Binder mutations against an archaeal TIGR04076 family protein

A phenylalanine on one of the target's helices sits amid a cluster of nonpolar binder side chains. The target is an archaeal TIGR04076 family protein, possibly a single domain, and the binder is a 77-residue miniprotein. All structures and outcomes here are computer predictions, untested by experiment.

Target sequence: MTKLKITVIKTFSPEDVFGHEMKYPNGKVVTQCDHSGLSEGTEWVVENLAKPENFCGWAWHDLYKDMCILSFGGDHFWSEPGVTYTACSDGMRPVSFKLERLKET

Starting binder: GKIIKKLKEEQKKLINFMEKLYNEAKKLGIKPKGNFDIDEDDTELEKKYKSLMKFLFSILMIIHSRIFFLEEFFPDF

This is the structural model for those sequences.
Amino acid sequence: MTKLKITVIKTFSPEDVFGHEMKYPNGKVVTQCDHSGLSEGTEWVVENLAKPENFCGWAWHDLYKDMCILSFGGDHFWSEPGVTYTACSDGMRPVSFKLERLKET
Amino acid sequence: GKIIKKLKEEQKKLINFMEKLYNEAKKLGIKPKGNFDIDEDDTELEKKYKSLMKFLFSILMIIHSRIFFLEEFFPDF
Repeated sequence: MTKLKITVIKTFSPEDVFGHEMKYPNGKVVTQCDHSGLSEGTEWVVENLAKPENFCGWAWHDLYKDMCILSFGGDHFWSEPGVTYTACSDGMRPVSFKLERLKET
Repeated sequence: GKIIKKLKEEQKKLINFMEKLYNEAKKLGIKPKGNFDIDEDDTELEKKYKSLMKFLFSILMIIHSRIFFLEEFFPDF
């Protein structure tokens, strides 16, 4: 299996998604995602499909299928070989990712 | 917890088996391309490999989903 690189492309706020702010039932304002390690431009090298310590567990779950496909030499039909683009499932403040299969050296 | 640790051990075993299978397919000259869906142009050996890998991916996703759920909601298990 091959190594992967995950890159955070963009984080979105509720203002970006809805055109206005959103609140939780407790009245707190929903901000753009601030889970550790999910700032724009952050990169991880993933070996053996192992989750980095500071990676959001929810986003990791959302990416896992695409990571499996790429790690075992598969491709997605909507992007160049060895690359895909996806996002976490947070519909109010999503984070978009680029996933890349790295070349062996 | 103990249950989470056991699931992580099973996940690692499955990934190692899938890696061995991937390497054996390469020795046989199988060049897995695409998304592991069966294509009209696949050889019979390529169809078998893709089908087996898709089956193992589904098992791997089940184990992964169990680990994810327990870590998020029942971390002491």

That phenylalanine is target F72. The site also includes the target's helical W58, H61, Y64, K65, C68 and I69, and loop residues such as M1, L49 and D75. The binder meets it with two helices and their connecting loop. Every mutation is in the binder, and each mutant is compared with the working design, the best so far.

1. Is the binder with G34N predicted to be weaker or stronger? Neither. The loop glycine makes a backbone hydrogen bond with target D75, whereas asparagine only grazes target D75 and F77. Losing that bond has no evident cost, and the starting binder remains the working design.

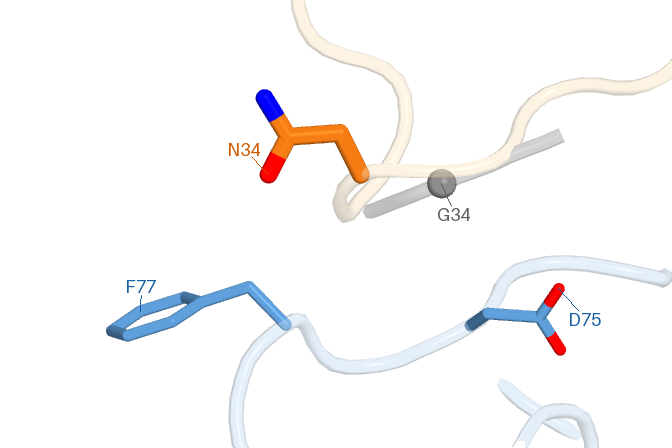
G34N near target D75 and F77, with the old side chain gray, the new one orange and target residues blue. Each close-up shows one of several predicted models, with close polar atoms joined by dashes; the text counts only contacts that most of the models share.

2. Can you tell whether E19D with M61L improves or worsens predicted binding? The pair improves it, and both are carried forward. In helix 1, the shorter aspartate keeps glutamate's hydrogen bond to the target M1 backbone and also nestles against M1. In helix 2, leucine lies against target Y64 and K65, as methionine did. Less flexible side chains may fit more snugly, but neither mutation can be credited alone.

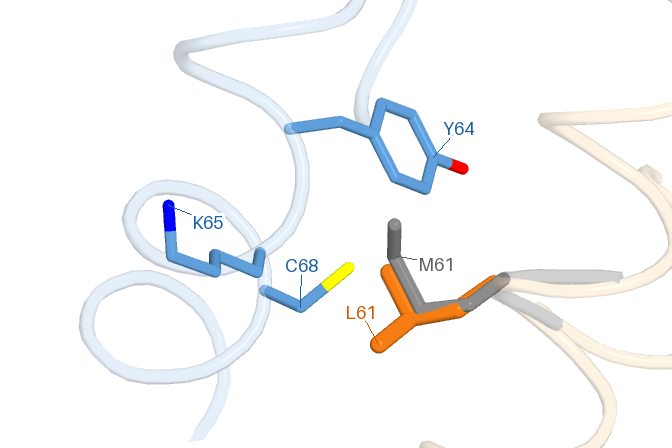
M61L beside target Y64, K65 and C68.

3. Is K26N expected to compromise binding? No, predicted binding is intact, though the mutation is not kept. The helix 1 lysine forms a salt bridge with target E104, while asparagine makes no lasting contact. Binder Y22 also loses its hydrogen bond to E104, so these polar links appear dispensable.

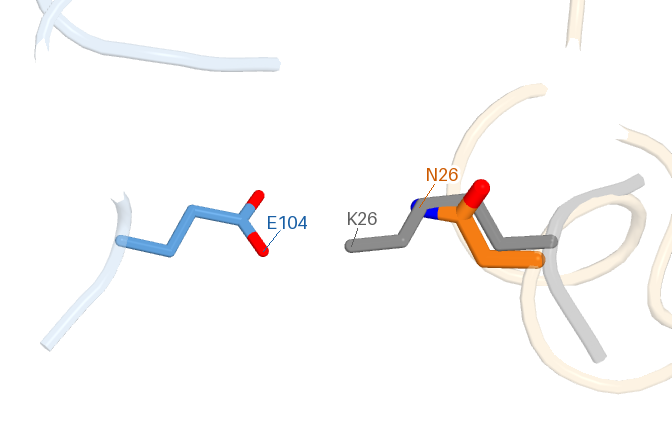
K26N near target E104.

4. Weaker or stronger in the model: the binder with L60F? Much weaker, so leucine stays. In helix 2, leucine rests against target Y64 and C68, while phenylalanine touches Y64 and L49. Despite new contacts elsewhere, hydrogen bonds vanish from binder Q11, Y22 and H64 to target Y64, E104 and H61, respectively. The ring probably takes up too much room.

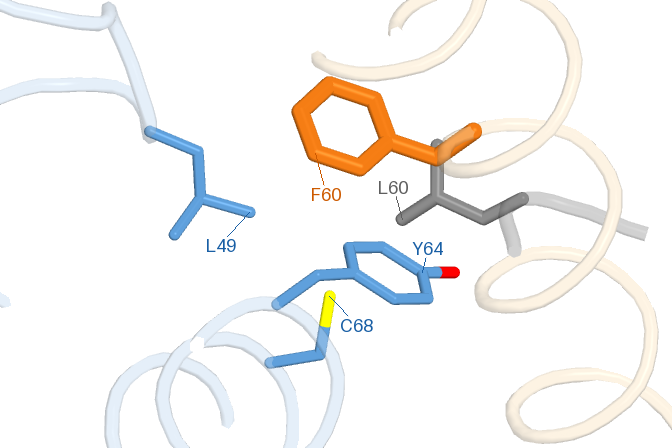
L60F among target L49, Y64 and C68.

5. Does Q11Y improve or worsen computed binding? It worsens it and is dropped. Like the helix 1 glutamine, tyrosine hydrogen-bonds to target Y64, and it also leans on that ring and bonds to the target L49 backbone. However, binder H64 loses target H61, and binder L60 loses target C68. The extra contacts may come at the price of unsettling helix 2.

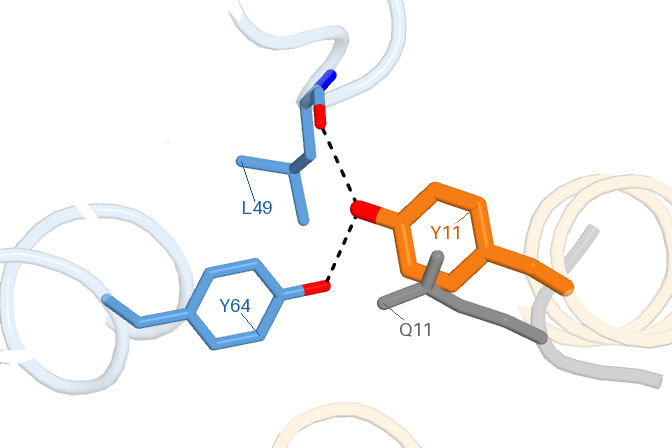
Q11Y beside target L49 and Y64.

6. Do K26M and F57L together compromise predicted binding? No, it holds about level, and neither is adopted. Methionine gives up the salt bridge to target E104. In helix 2, phenylalanine touches target C68 and F72, but the smaller leucine keeps only C68, and binder L60 slips off C68. A nonpolar side chain without a ring seems adequate at 57, at least in this pairing.

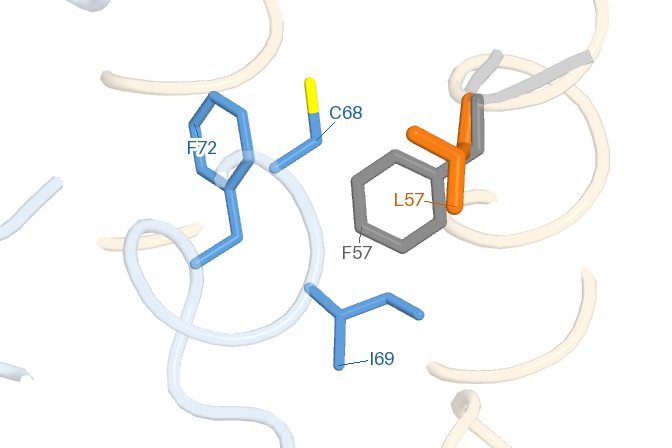
F57L facing target C68, I69 and F72.

7. Should the Q11P mutant be weaker or stronger, by prediction? Weaker, so glutamine stays. Proline loses the hydrogen bond to target Y64 and may distort helix 1. As with Q11Y, binder H64 and L60 part from target H61 and C68, suggesting that both replacements disturb how helix 2 sits.

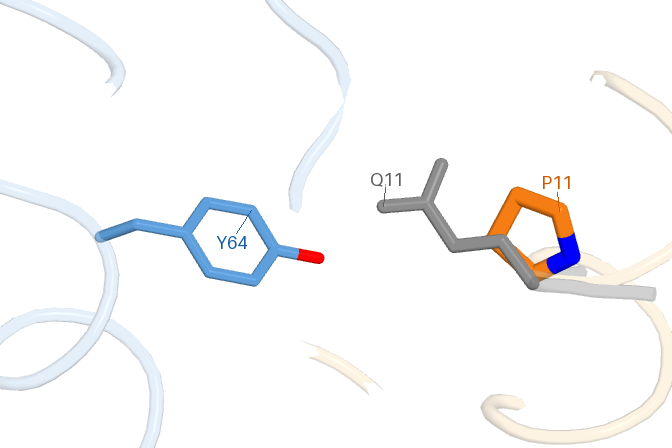
Q11P near target Y64.

8. Can you tell whether S65L improves or worsens modelled binding? Neither; it looks neutral and is set aside. Serine and leucine at this helix 2 position both merely brush target H61, so the added nonpolar surface apparently finds little to cover.

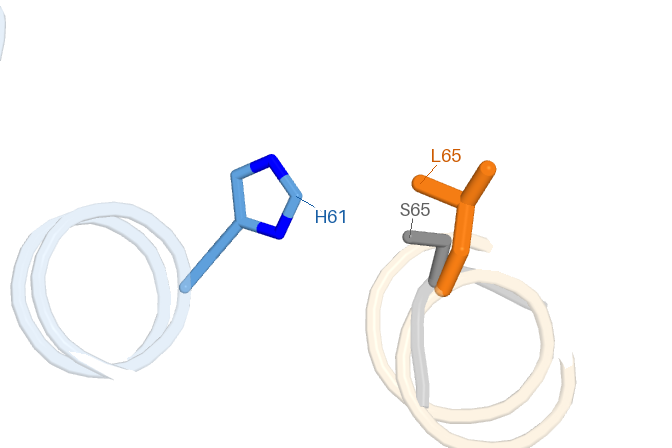
S65L near target H61.

9. Is binding expected to suffer from Y22N with L61Y? No, it is about unchanged, and the working design stands. In helix 1, Y22 touches target M1 and F72 and hydrogen-bonds to E104, while asparagine only skims F72. At binder position 61, tyrosine keeps target K65 but trades Y64 for packing and a hydrogen bond with target H61. A gain could be masking a loss, but the pair cannot show this.

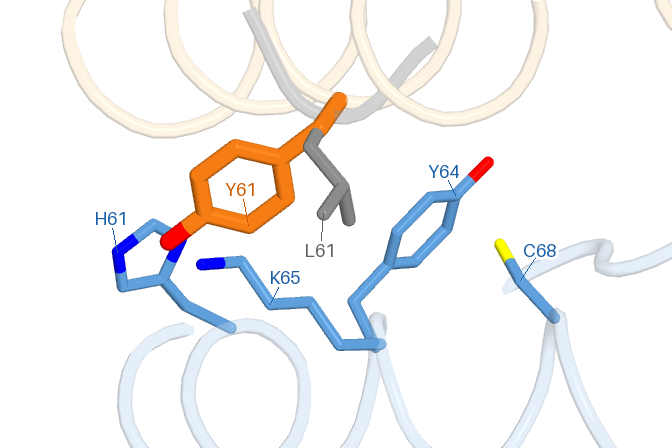
L61Y among target H61, Y64, K65 and C68.

10. Weaker or stronger in prediction: G34N, now in a binder carrying E19D and M61L? Stronger, and it joins the working design. Again glycine's backbone hydrogen bond to target D75 gives way to a glancing contact, although later models show N34 making that bond. The contacts do not explain the gain, and the earlier neutral result makes a general benefit uncertain.

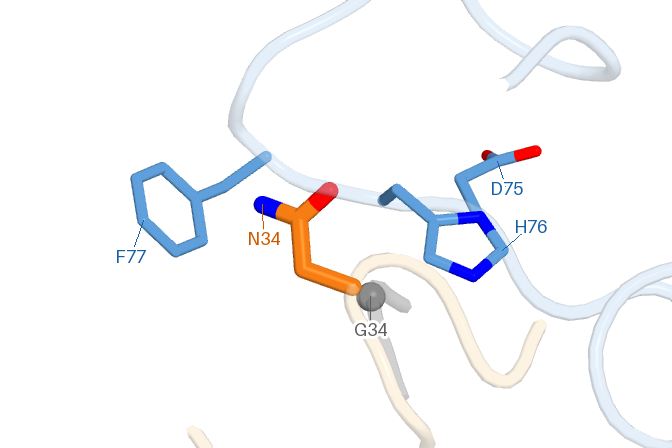
G34N near target D75, H76 and F77.

11. Does L21I improve or worsen predicted binding? It improves it and is kept. Neither side chain at this helix 1 position makes sustained contact with the target, but binder F36 gains packing against target I69. Isoleucine may act indirectly, adjusting the binder's own packing and thus the seating of its loop.

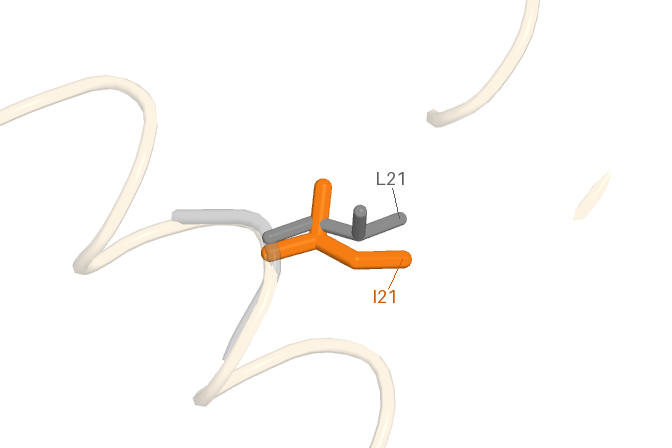
L21I, with no target residue close enough to draw.

12. Are K33D and F36Q together predicted to compromise binding? Yes, severely, and both are discarded. In the loop, K33 only brushes target D75, while F36 lies against target I69, F72 and G74. Neither replacement holds a contact, and binder D19 and Y22 lose their bonds to target M1 and E104. Removing the ring from a nonpolar patch is a likely cause, but aspartate near the acidic D75 could contribute.

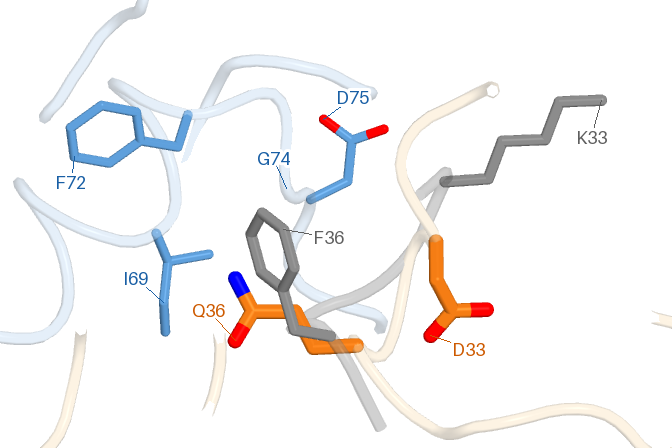
F36Q and K33D near target I69, F72, G74 and D75.

13. Does the model make the D19P mutant weaker or stronger? Far weaker, so aspartate stays. Proline exchanges the hydrogen bond and packing with target M1 for contact with target F72. Binder Y22 loses M1 too, and both Y22 and K26 lose target E104. Lacking a backbone NH, proline probably bends helix 1 and shifts these neighbors.

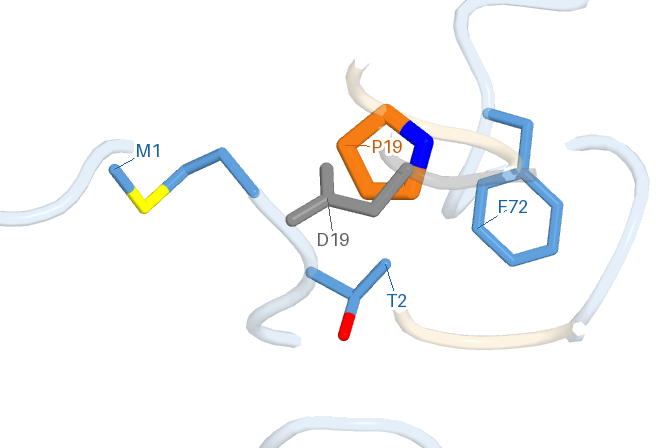
D19P near target M1, T2 and F72.

14. Can you tell whether L60Y improves or worsens computed binding? It worsens it greatly and is not kept. Tyrosine retains leucine's contact with target Y64, reaches target L49, and hydrogen-bonds to the L49 backbone and target W60. Yet, as with L60F, binder Q11 and H64 lose their hydrogen bonds to target Y64 and H61. Crowding by a ring would explain both results.

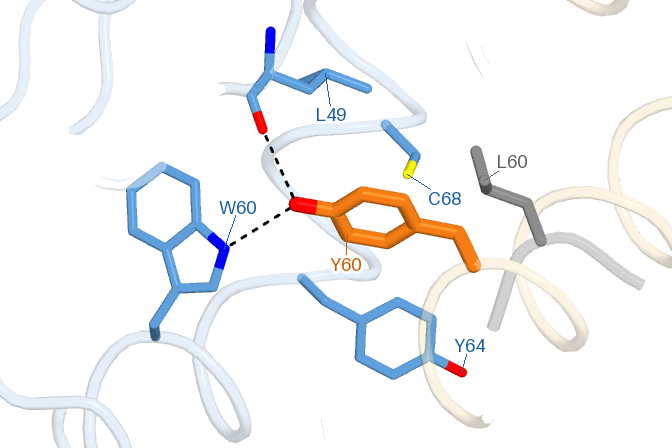
L60Y among target L49, W60, Y64 and C68.

15. Is E72L expected to compromise binding? No, predicted binding is much the same, and the working design is unchanged. The helix 2 glutamate both touches and hydrogen-bonds to target W58. Leucine keeps only the packing, and binder F73 loses W58. Nonpolar contact may suffice at this end of the site.

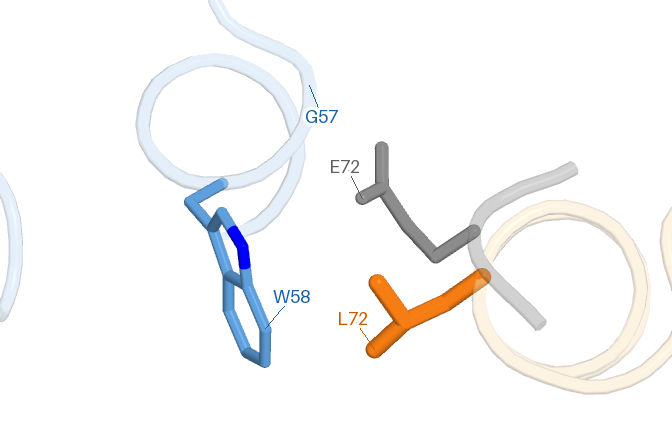
E72L beside target G57 and W58.

16. Weaker or stronger, as predicted: the binder with N35Y? Much weaker, so asparagine stays. It rests against target I69 and makes a backbone hydrogen bond with target D75. Tyrosine instead meets target F72 and G74, and binder N34 also loses its backbone bond to D75. The bulky ring probably pulls the loop out of register.

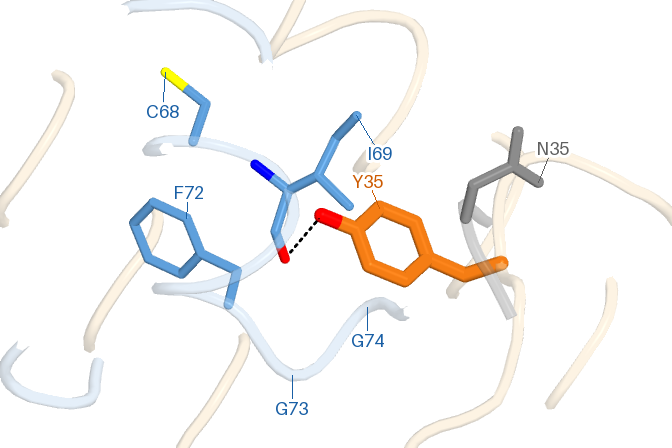
N35Y near target C68, I69, F72, G73 and G74, with the previous binder laid onto the mutant's pose.

The best design overall carries E19D, L21I, G34N and M61L. It is predicted to bind far better than the starting binder, and its interface is modelled with confidence.

Final binder: GKIIKKLKEEQKKLINFMDKIYNEAKKLGIKPKNNFDIDEDDTELEKKYKSLMKFLFSILLIIHSRIFFLEEFFPDF

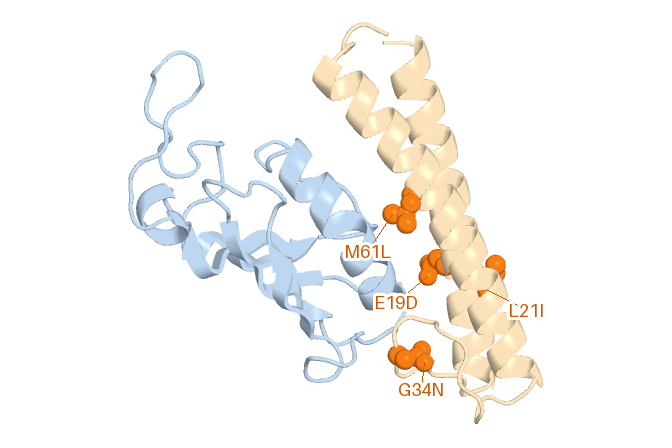
The final complex, with the target pale blue, the binder pale orange and side chains that differ from the start as orange spheres.

For this target, the predictions favor nonpolar cover around its I69 and F72, supplied chiefly by binder F36 and F57, with M18, Y22 and M53 also meeting F72. Around target Y64, they favor binder Q11 as a hydrogen-bond partner and leucines at 60 and 61, with binder H64 bonding to target H61. Binder I15 and F68, never varied, cover the target's M1 and L49 and its W58 and H61, respectively.

The predictions also favor aspartate at binder position 19 beside target M1, isoleucine at 21, and asparagines at 34 and 35, where the loop backbone pairs with target D75. Binder positions 26, 65 and 72 appear tolerant. The changes to avoid are aromatic rings at binder positions 11, 35 and 60, proline at 11 or 19, and K33D combined with F36Q. New contacts tend not to pay when they displace the existing fit around target Y64 or D75.